# Nanobody mutations against a Streptomyces SPOR domain-containing protein

The nanobody covers a stretch of strands and adjoining loops on a SPOR domain-containing protein from Streptomyces, a surface that mixes hydrophobic and charged side chains. Every structure here, and every gain, loss or neutral effect, is computed rather than measured.

Target sequence: MSTLTAQMSSDGGPWRLYVVLYGESEWPTARFASGPVPTGADRREALAALGYEVVPGAEWAWIEDSQKPDDDSTPVVLIAAVDVREQEEVTA

Starting nanobody: EVQLVESGGGLVQPGGSLRLSCAASGFTFPLGFTSWVRQAPGKGLEWIGRIDPLGDTYYNPSLKSLVTISRDNSKNTLYLQMNSLRAEDTATYYCATRELIASTRTLNYYWGQGTTVTVSS

The two are predicted to dock like this:
């Protein structure tokens, strides 16, 4: 099993969670309803639905940025990331 | 190591169009927001726009009608399409990214070396 990166980000709209698959044009993606930041449980449930789990001991890391680089008067952009791995479980 | 390499610059006539590329190497692209930035001779840096990992874009309002940023994740490449070019668009164009590496909580900044566009009749 290889370690992959999952990200979760918002641009002021609904949060999106996706697994980064380098070299692929389509990435597994979950979309959340508008509202508060998805909880850790929400994120695990979404990842599981995509076939992934957080690597044991891994922690979510967060970046805050500005919508316009180097201009902190513009809206905040948030990105979170965590190490994940593919689950072994499949439907028989 | 992560590297960003811009290409596609050159001489173009006023009113013309040009597509610039920003090719990334390494596994960390495209984990952050990536921006296109330009610098005209003797001027400061001007931000053009940014694109997130899912392809959603946000533009400098003064340039929005003239540019389109896109990405092709299968090629680890971003693009800047420019139309109706004018002499004031003569500049060196850079791509730049912030990257968060979750396992080390490391925030990195990467800039390309730039590609030069000259708009001249």
């Amino acid at each position: 099993m290889s370690t992959l990166t999952a990200q979760m980000s918002s641009d002021g709209g609904p949060w999106r969670l996706y697994v980064v698959l380098y070299g692929e044009s389509e990435w597994p993606t979950a979309r959340f309803a508008s509202g508060p930041v998805p909880t850790g449980a929400d994120r695990r449930e979404a990842l599981a639905a995509l076939g992934y789990e957080v690597v044991p001991g891994a922690e979510w890391a967060w970046i805050e940025d500005s919508q316009k680089p180097d201009d902190d008067s513009t809206p905040v952009v948030l990105i979170a990331a965590v190490d994940v791995r593919e689950q072994e479980e499949v439907t028989a | 190591e992560v590297q960003l390499v811009e290409s596609g610059g050159g001489l173009v006539q006023p009113g013309g169009s040009l597509r610039l590329s920003c090719a990334a190497s390494g596994f960390t692209f495209p984990l952050g927001f990536t921006s296109w930035v330009r610098q005209a001779p003797g001027k400061g840096l001007e931000w053009i726009g940014r694109i997130d990992p899912l392809g959603d874009t946000y533009y400098n309002p003064s340039l929005k009608s003239l540019v389109t940023i896109s990405r092709d994740n299968s090629k680890n490449t971003l693009y800047l399409q420019m139309n109706s070019l004018r002499a004031e668009d003569t500049a060196t164009y850079y791509c730049a990214t912030r990257e968060l590496i979750a396992s080390t909580r490391t925030l990195n900044y990467y800039w390309g070396q730039g590609t030069t566009v000259t708009v001249s009749s």

Numbering runs sequentially along each chain. Each candidate mutates the working design, the best binder so far, and is compared with it.

## 1. L31Y+F33W+R98K

In a word, the prediction for L31Y+F33W+R98K is neutral. In CDR1, Y31 rests against target V20 and Y22, which leucine only grazes, and its backbone hydrogen-bonds to target Q7. W33 keeps the contact with target I79, and K98 in CDR3 keeps the salt bridge to target D65. Binder P30 loses target Y22, perhaps offsetting the additions.

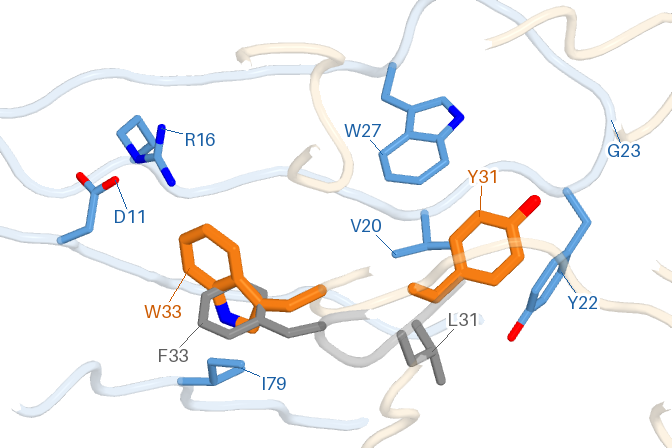
F33W and L31Y, old side chains gray and new ones orange, with target residues including V20, Y22 and I79 in blue. Here and below, any dashes link polar atoms that lie close in one sampled model; only those that persist from model to model count as bonds in the text.

## 2. G32W

Against the working design, G32W keeps predicted affinity at baseline. The CDR1 tryptophan lies against target Q7, which glycine hardly reaches, but binder R50 loses its salt bridge to target D65. There appears to be room for bulk, without a net benefit.

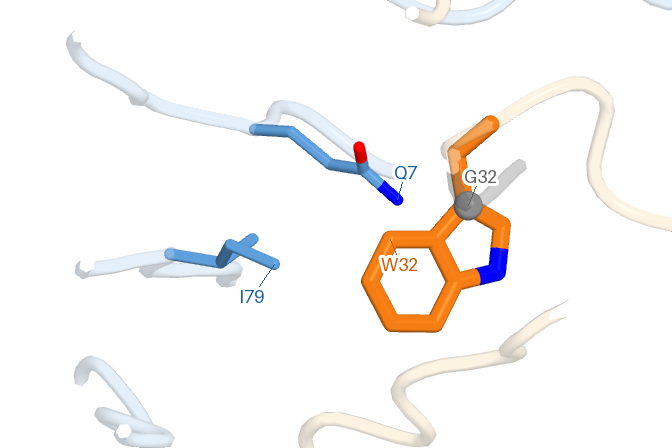
G32W with target Q7 and I79, the old binder overlaid on the new pose.

## 3. F29S

For F29S, the computed call is no difference. Phenylalanine at this CDR1 position only brushes target Y22, whereas serine makes a backbone hydrogen bond to it. Binder N76 also meets that tyrosine, while binder R50 again loses its bridge to target D65.

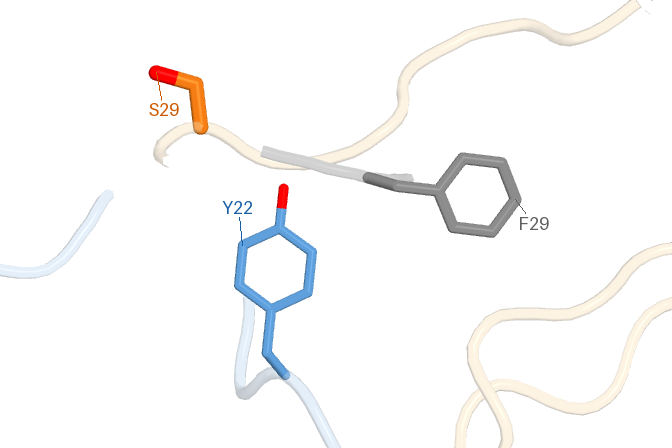
F29S with target Y22, the old binder overlaid on the new pose.

## 4. D56N

With D56N, the binder is predicted to hold the target just as firmly. Removing this CDR2 charge gives up a salt bridge to target R16. Binder D52 also pairs with that arginine, which may make the second bridge dispensable.

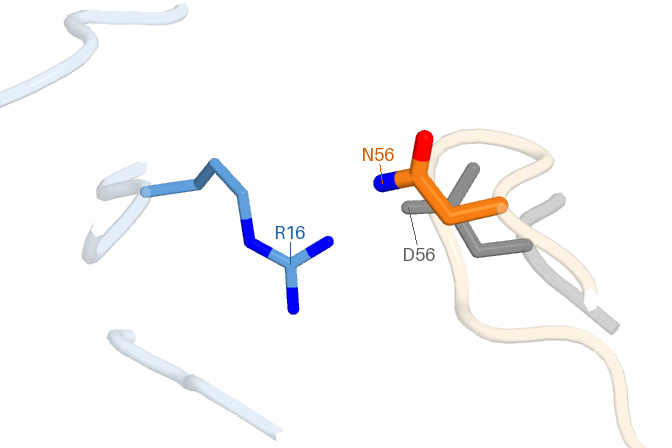
D56N beside target R16.

## 5. S35F

With S35F, binding is expected to stay level. The new CDR1 ring leans on target P69, which serine scarcely meets, while binder L100 loses target A61. Ring against proline is a reasonable pairing, but brings no net gain here.

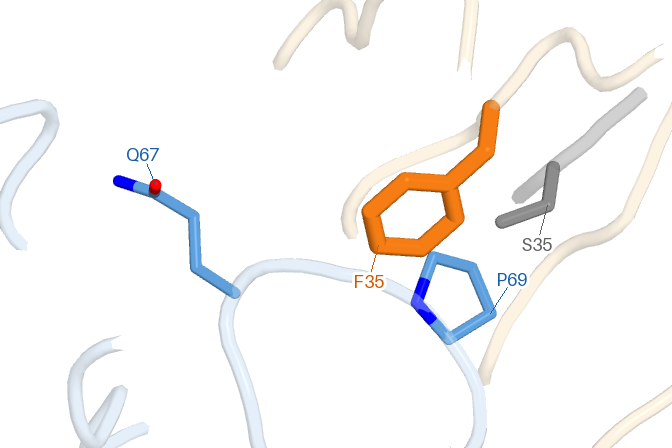
S35F beside target Q67 and P69.

## 6. F27L

With F27L applied, modelled binding is maintained. The CDR1 phenylalanine only skims target Y22, and leucine makes no lasting contact, so there is probably little to lose.

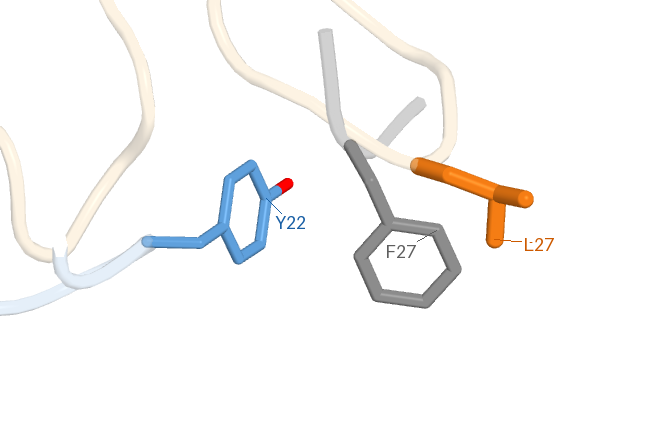
F27L with target Y22.

## 7. L31P+P53R+L100E

The one-word prediction for L31P+P53R+L100E is worse. The candidate cannot be placed reliably, so its contacts are unknown. Beforehand, binder L31 grazes target V20 and Y22, P53 in CDR2 sits on target Y18, and L100 in CDR3 covers target A61, W62, I63 and A81. Putting a charge on that hydrophobic patch is a plausible cause, though no mutation is isolated.

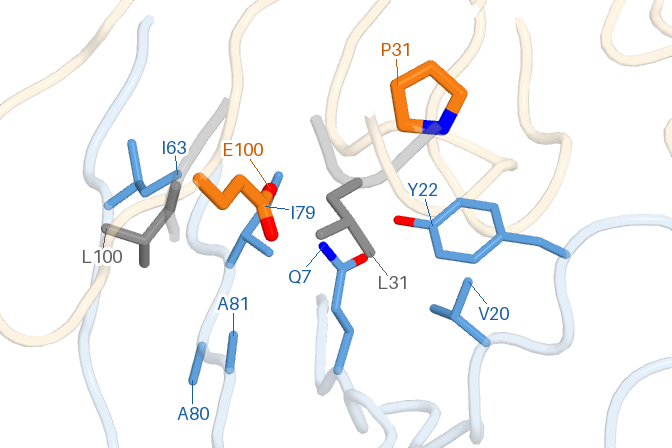
L100E and L31P overlaid on the earlier pose, with target V20, Y22, I63 and A81.

## 8. Y58L

Relative to the working design, Y58L leaves predicted affinity about the same. The CDR2 leucine still rests on target Q67 but lacks tyrosine's hydrogen bond to it. Binder R50 switches its salt bridge from target D65 to D11.

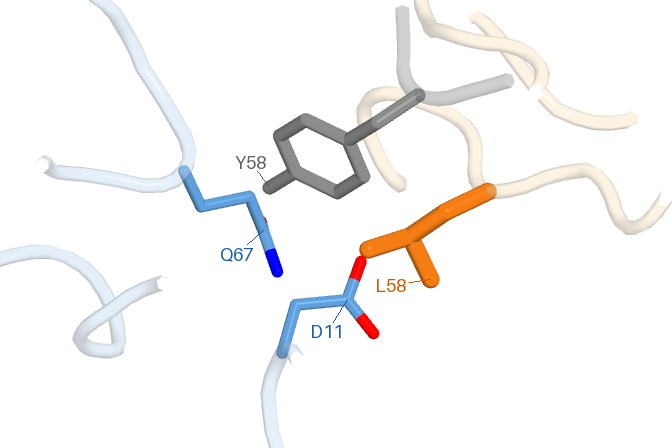
Y58L with target D11 and Q67.

## 9. Y58F

The computed verdict on Y58F is no difference. Without the hydroxyl, the ring loses both its hydrogen bond and its steady packing with target Q67. Together with Y58L, this suggests that the contact contributes little.

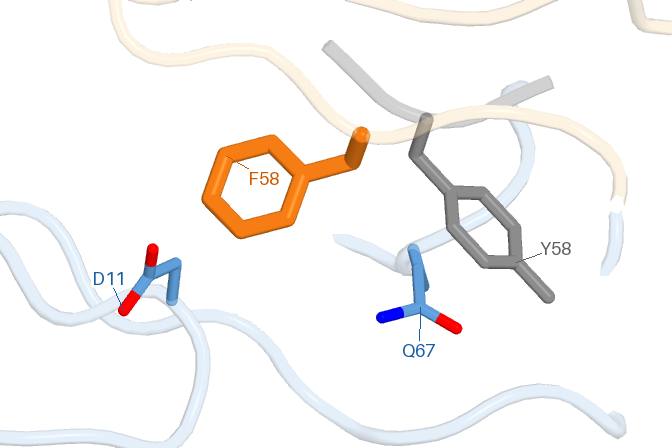
Y58F with target D11 and Q67.

## 10. P30G+G32W+F33Y

With P30G+G32W+F33Y, the binder is predicted to hold the target more firmly, and this becomes the working design. The pose shifts. Y33 keeps target I79 and adds a hydrogen bond to target S9. G30 gives up proline's packing against target Y22 and W27, and W32 finds no stable partner. Binder L31 settles on target Y22, and binder S35 and V37 on target P69. Glycine may let CDR1 rearrange, but the gain belongs to the trio.

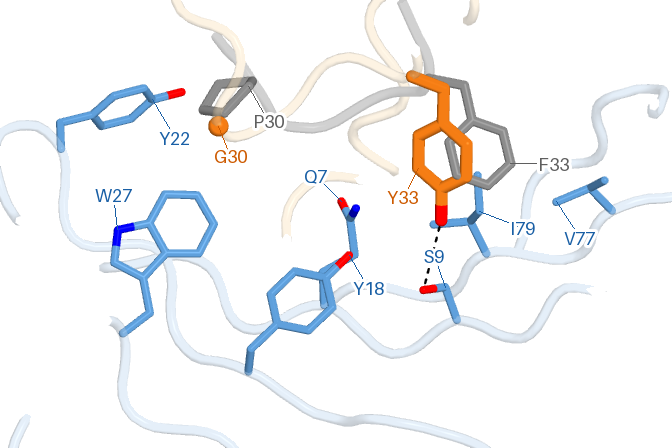
F33Y and P30G with target S9, Y22, W27 and I79.

## 11. A102P

Once A102P is made, binding is expected to decrease. The CDR3 alanine nestles against target A61 and A81, while the proline variant yields no dependable pose. Proline restricts the backbone, which may not suit the loop's current placement.

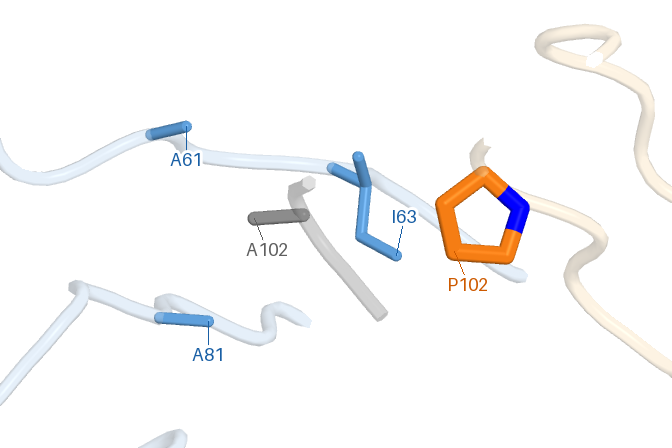
A102P overlaid on the earlier pose, with target A61, I63 and A81.

## 12. R98Q

With R98Q applied, predicted binding is reduced. The arginine lies along target D65, forms a salt bridge with it and hydrogen-bonds to the backbone of target E64. The glutamine variant's placement is uncertain. Since lysine keeps the bridge in candidate 1, the positive charge is probably what matters.

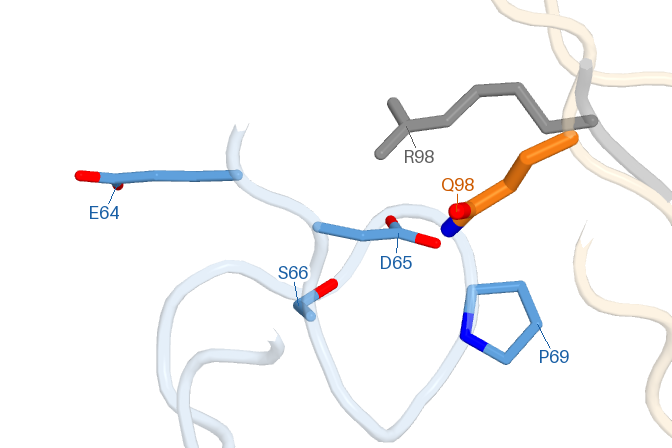
R98Q overlaid on the earlier pose, with target E64 and D65.

## 13. F29S

In short, the prediction for F29S is now far better, and the mutation is carried forward. F29 has no consistent contact, whereas S29 makes a backbone hydrogen bond to target Y22. The pose shifts: binder F27 and the L31 backbone also engage that tyrosine, and binder W32 reaches target V77. Binder Y33 loses its bond to target S9, and binder S35 and V37 leave target P69. The same mutation is neutral in candidate 3, so its benefit appears to depend on the remodelled CDR1.

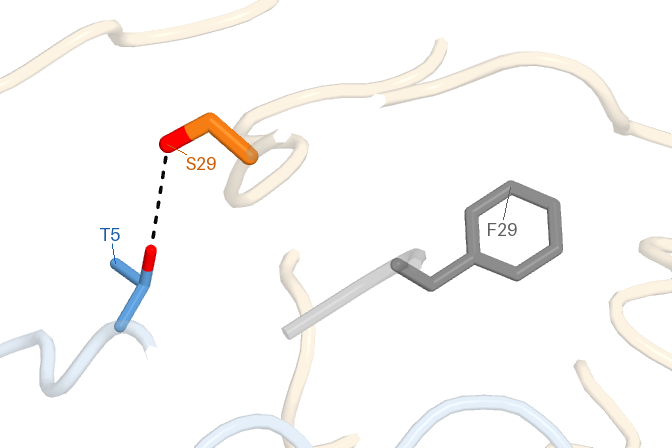
F29S with target T5, the old binder overlaid on the new pose.

## 14. A102P

Against the new working design, A102P keeps predicted affinity at baseline. Proline sits on target A81 and V82 just as alanine does. The shifted pose may accommodate a ring that is unfavorable in candidate 11. Alanine stays.

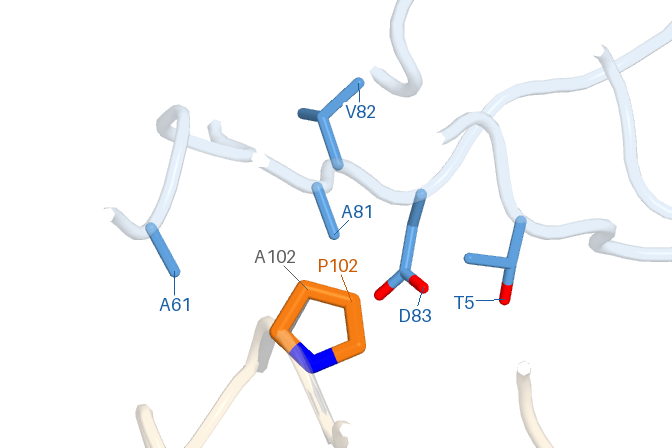
A102P with target A61, A81 and V82.

## 15. P53L+Y58E+R98K

For P53L+Y58E+R98K, the computed call is worse. L53 keeps target Y18 and W27 and adds V20, E58 still meets target Q67, and K98 still pairs with target D65. Framework residue N73 of the binder loses its backbone hydrogen bond with target G23, but the contacts do not clearly explain the decline.

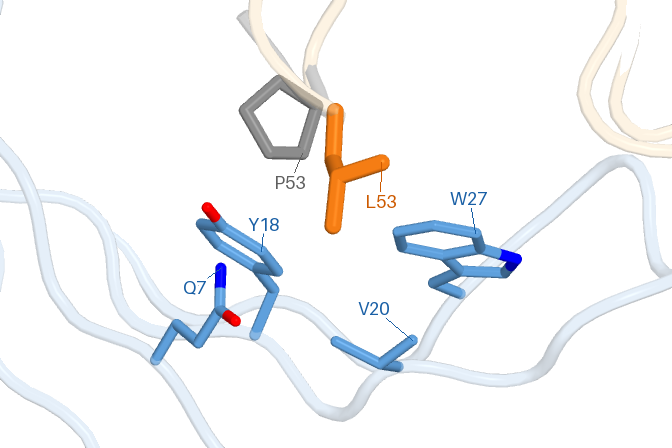
P53L with target Y18, V20 and W27.

## 16. S29N

With S29N, the binder is modelled as holding the target just as firmly. Asparagine preserves the backbone hydrogen bond to target Y22, suggesting that either small polar residue serves. Serine stays.

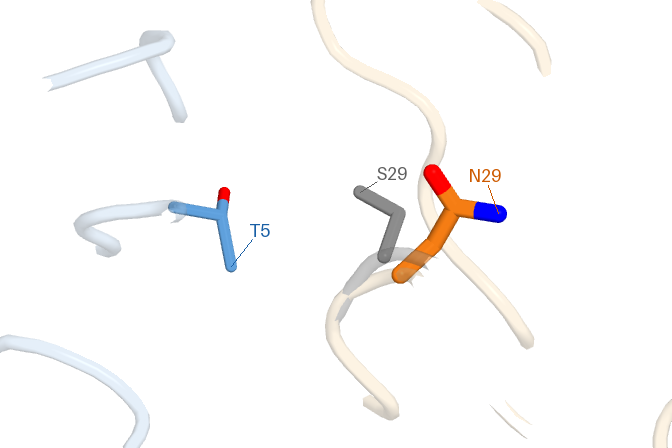
S29N with target T5.

## 17. L31I

With L31I, binding is expected to increase, and the mutation joins the working design. Leucine makes backbone hydrogen bonds to target Q7 and Y22; isoleucine keeps the first and packs against the tyrosine instead. Binder G30 gains a backbone hydrogen bond to target T5. Isoleucine's β-branching may favor an extended backbone beside this target strand.

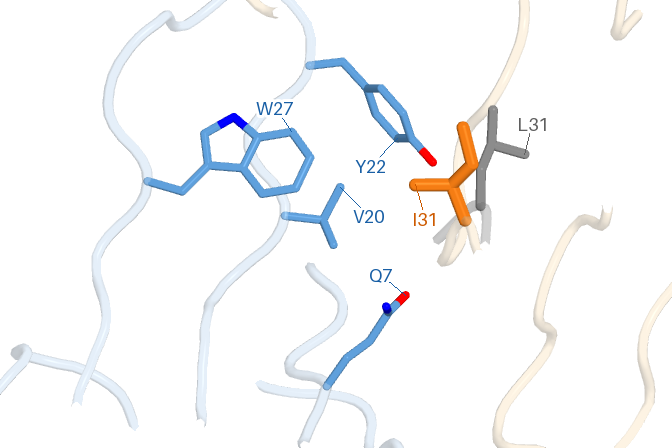
L31I with target Q7, V20, Y22 and W27.

## 18. S35F+D52W+L54W

With S35F+D52W+L54W applied, predicted binding is sharply reduced. F35 meets target P69. In CDR2, W52 trades the salt bridge to target R16 for contact with target D11 and V77, while W54 spreads beyond target R16 and Y18 to S9, S10 and D11. CDR1's backbone hydrogen bonds change partners, and binder W32 loses its bond to target D65. The lost charge or added CDR2 bulk may be responsible, although S35F's neutral result comes from an earlier design.

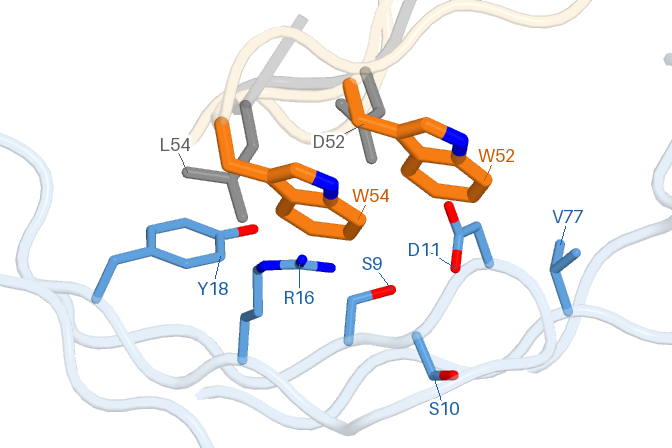
L54W and D52W with target D11, R16, Y18 and V77.

## The resulting design

The best design is candidate 17, which carries F29S+P30G+L31I+G32W+F33Y and is predicted to bind far better than the start.

Final sequence: EVQLVESGGGLVQPGGSLRLSCAASGFTSGIWYTSWVRQAPGKGLEWIGRIDPLGDTYYNPSLKSLVTISRDNSKNTLYLQMNSLRAEDTATYYCATRELIASTRTLNYYWGQGTTVTVSS

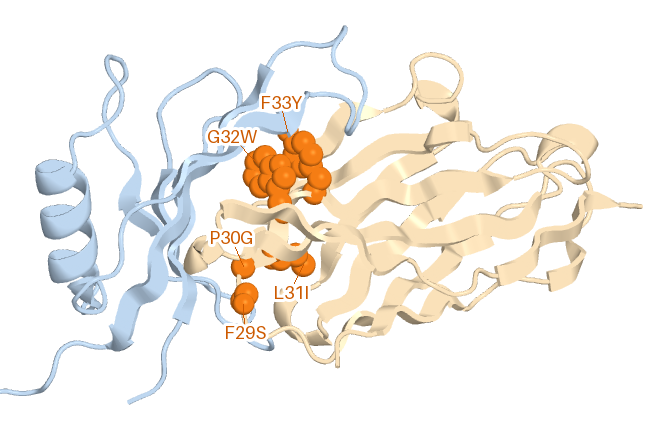
The final complex, target pale blue and binder pale orange, with side chains that differ from the start as orange spheres.

## What this target wants

The predictions favor a CDR1 whose backbone hydrogen-bonds to target T5, Q7 and Y22, with a small polar residue at binder position 29 and isoleucine at 31. These pay off alongside G30, W32 and Y33, which arrive together. In the final pose, binder W32 covers target S9, V77 and I79, and Y33 lies on target D65 and P69.

Elsewhere, the models favor a positive charge at binder position 98, facing target D65 and D70. They also retain hydrophobic L100 on target I63, I79 and A81, compact A102 on target A81 and V82, and acidic D52 beside target R16, though positions 52 and 100 are only changed in combinations. Binder positions 56 and 58 tolerate the single mutations tried.

The predictions argue against neutralizing position 98 and, less certainly, against a charge at 100 or tryptophans at 52 and 54. Proline at 102 is neutral at best. Both A102P and F29S fare differently as CDR1 changes, so a mutation is worth reassessing after the pose shifts.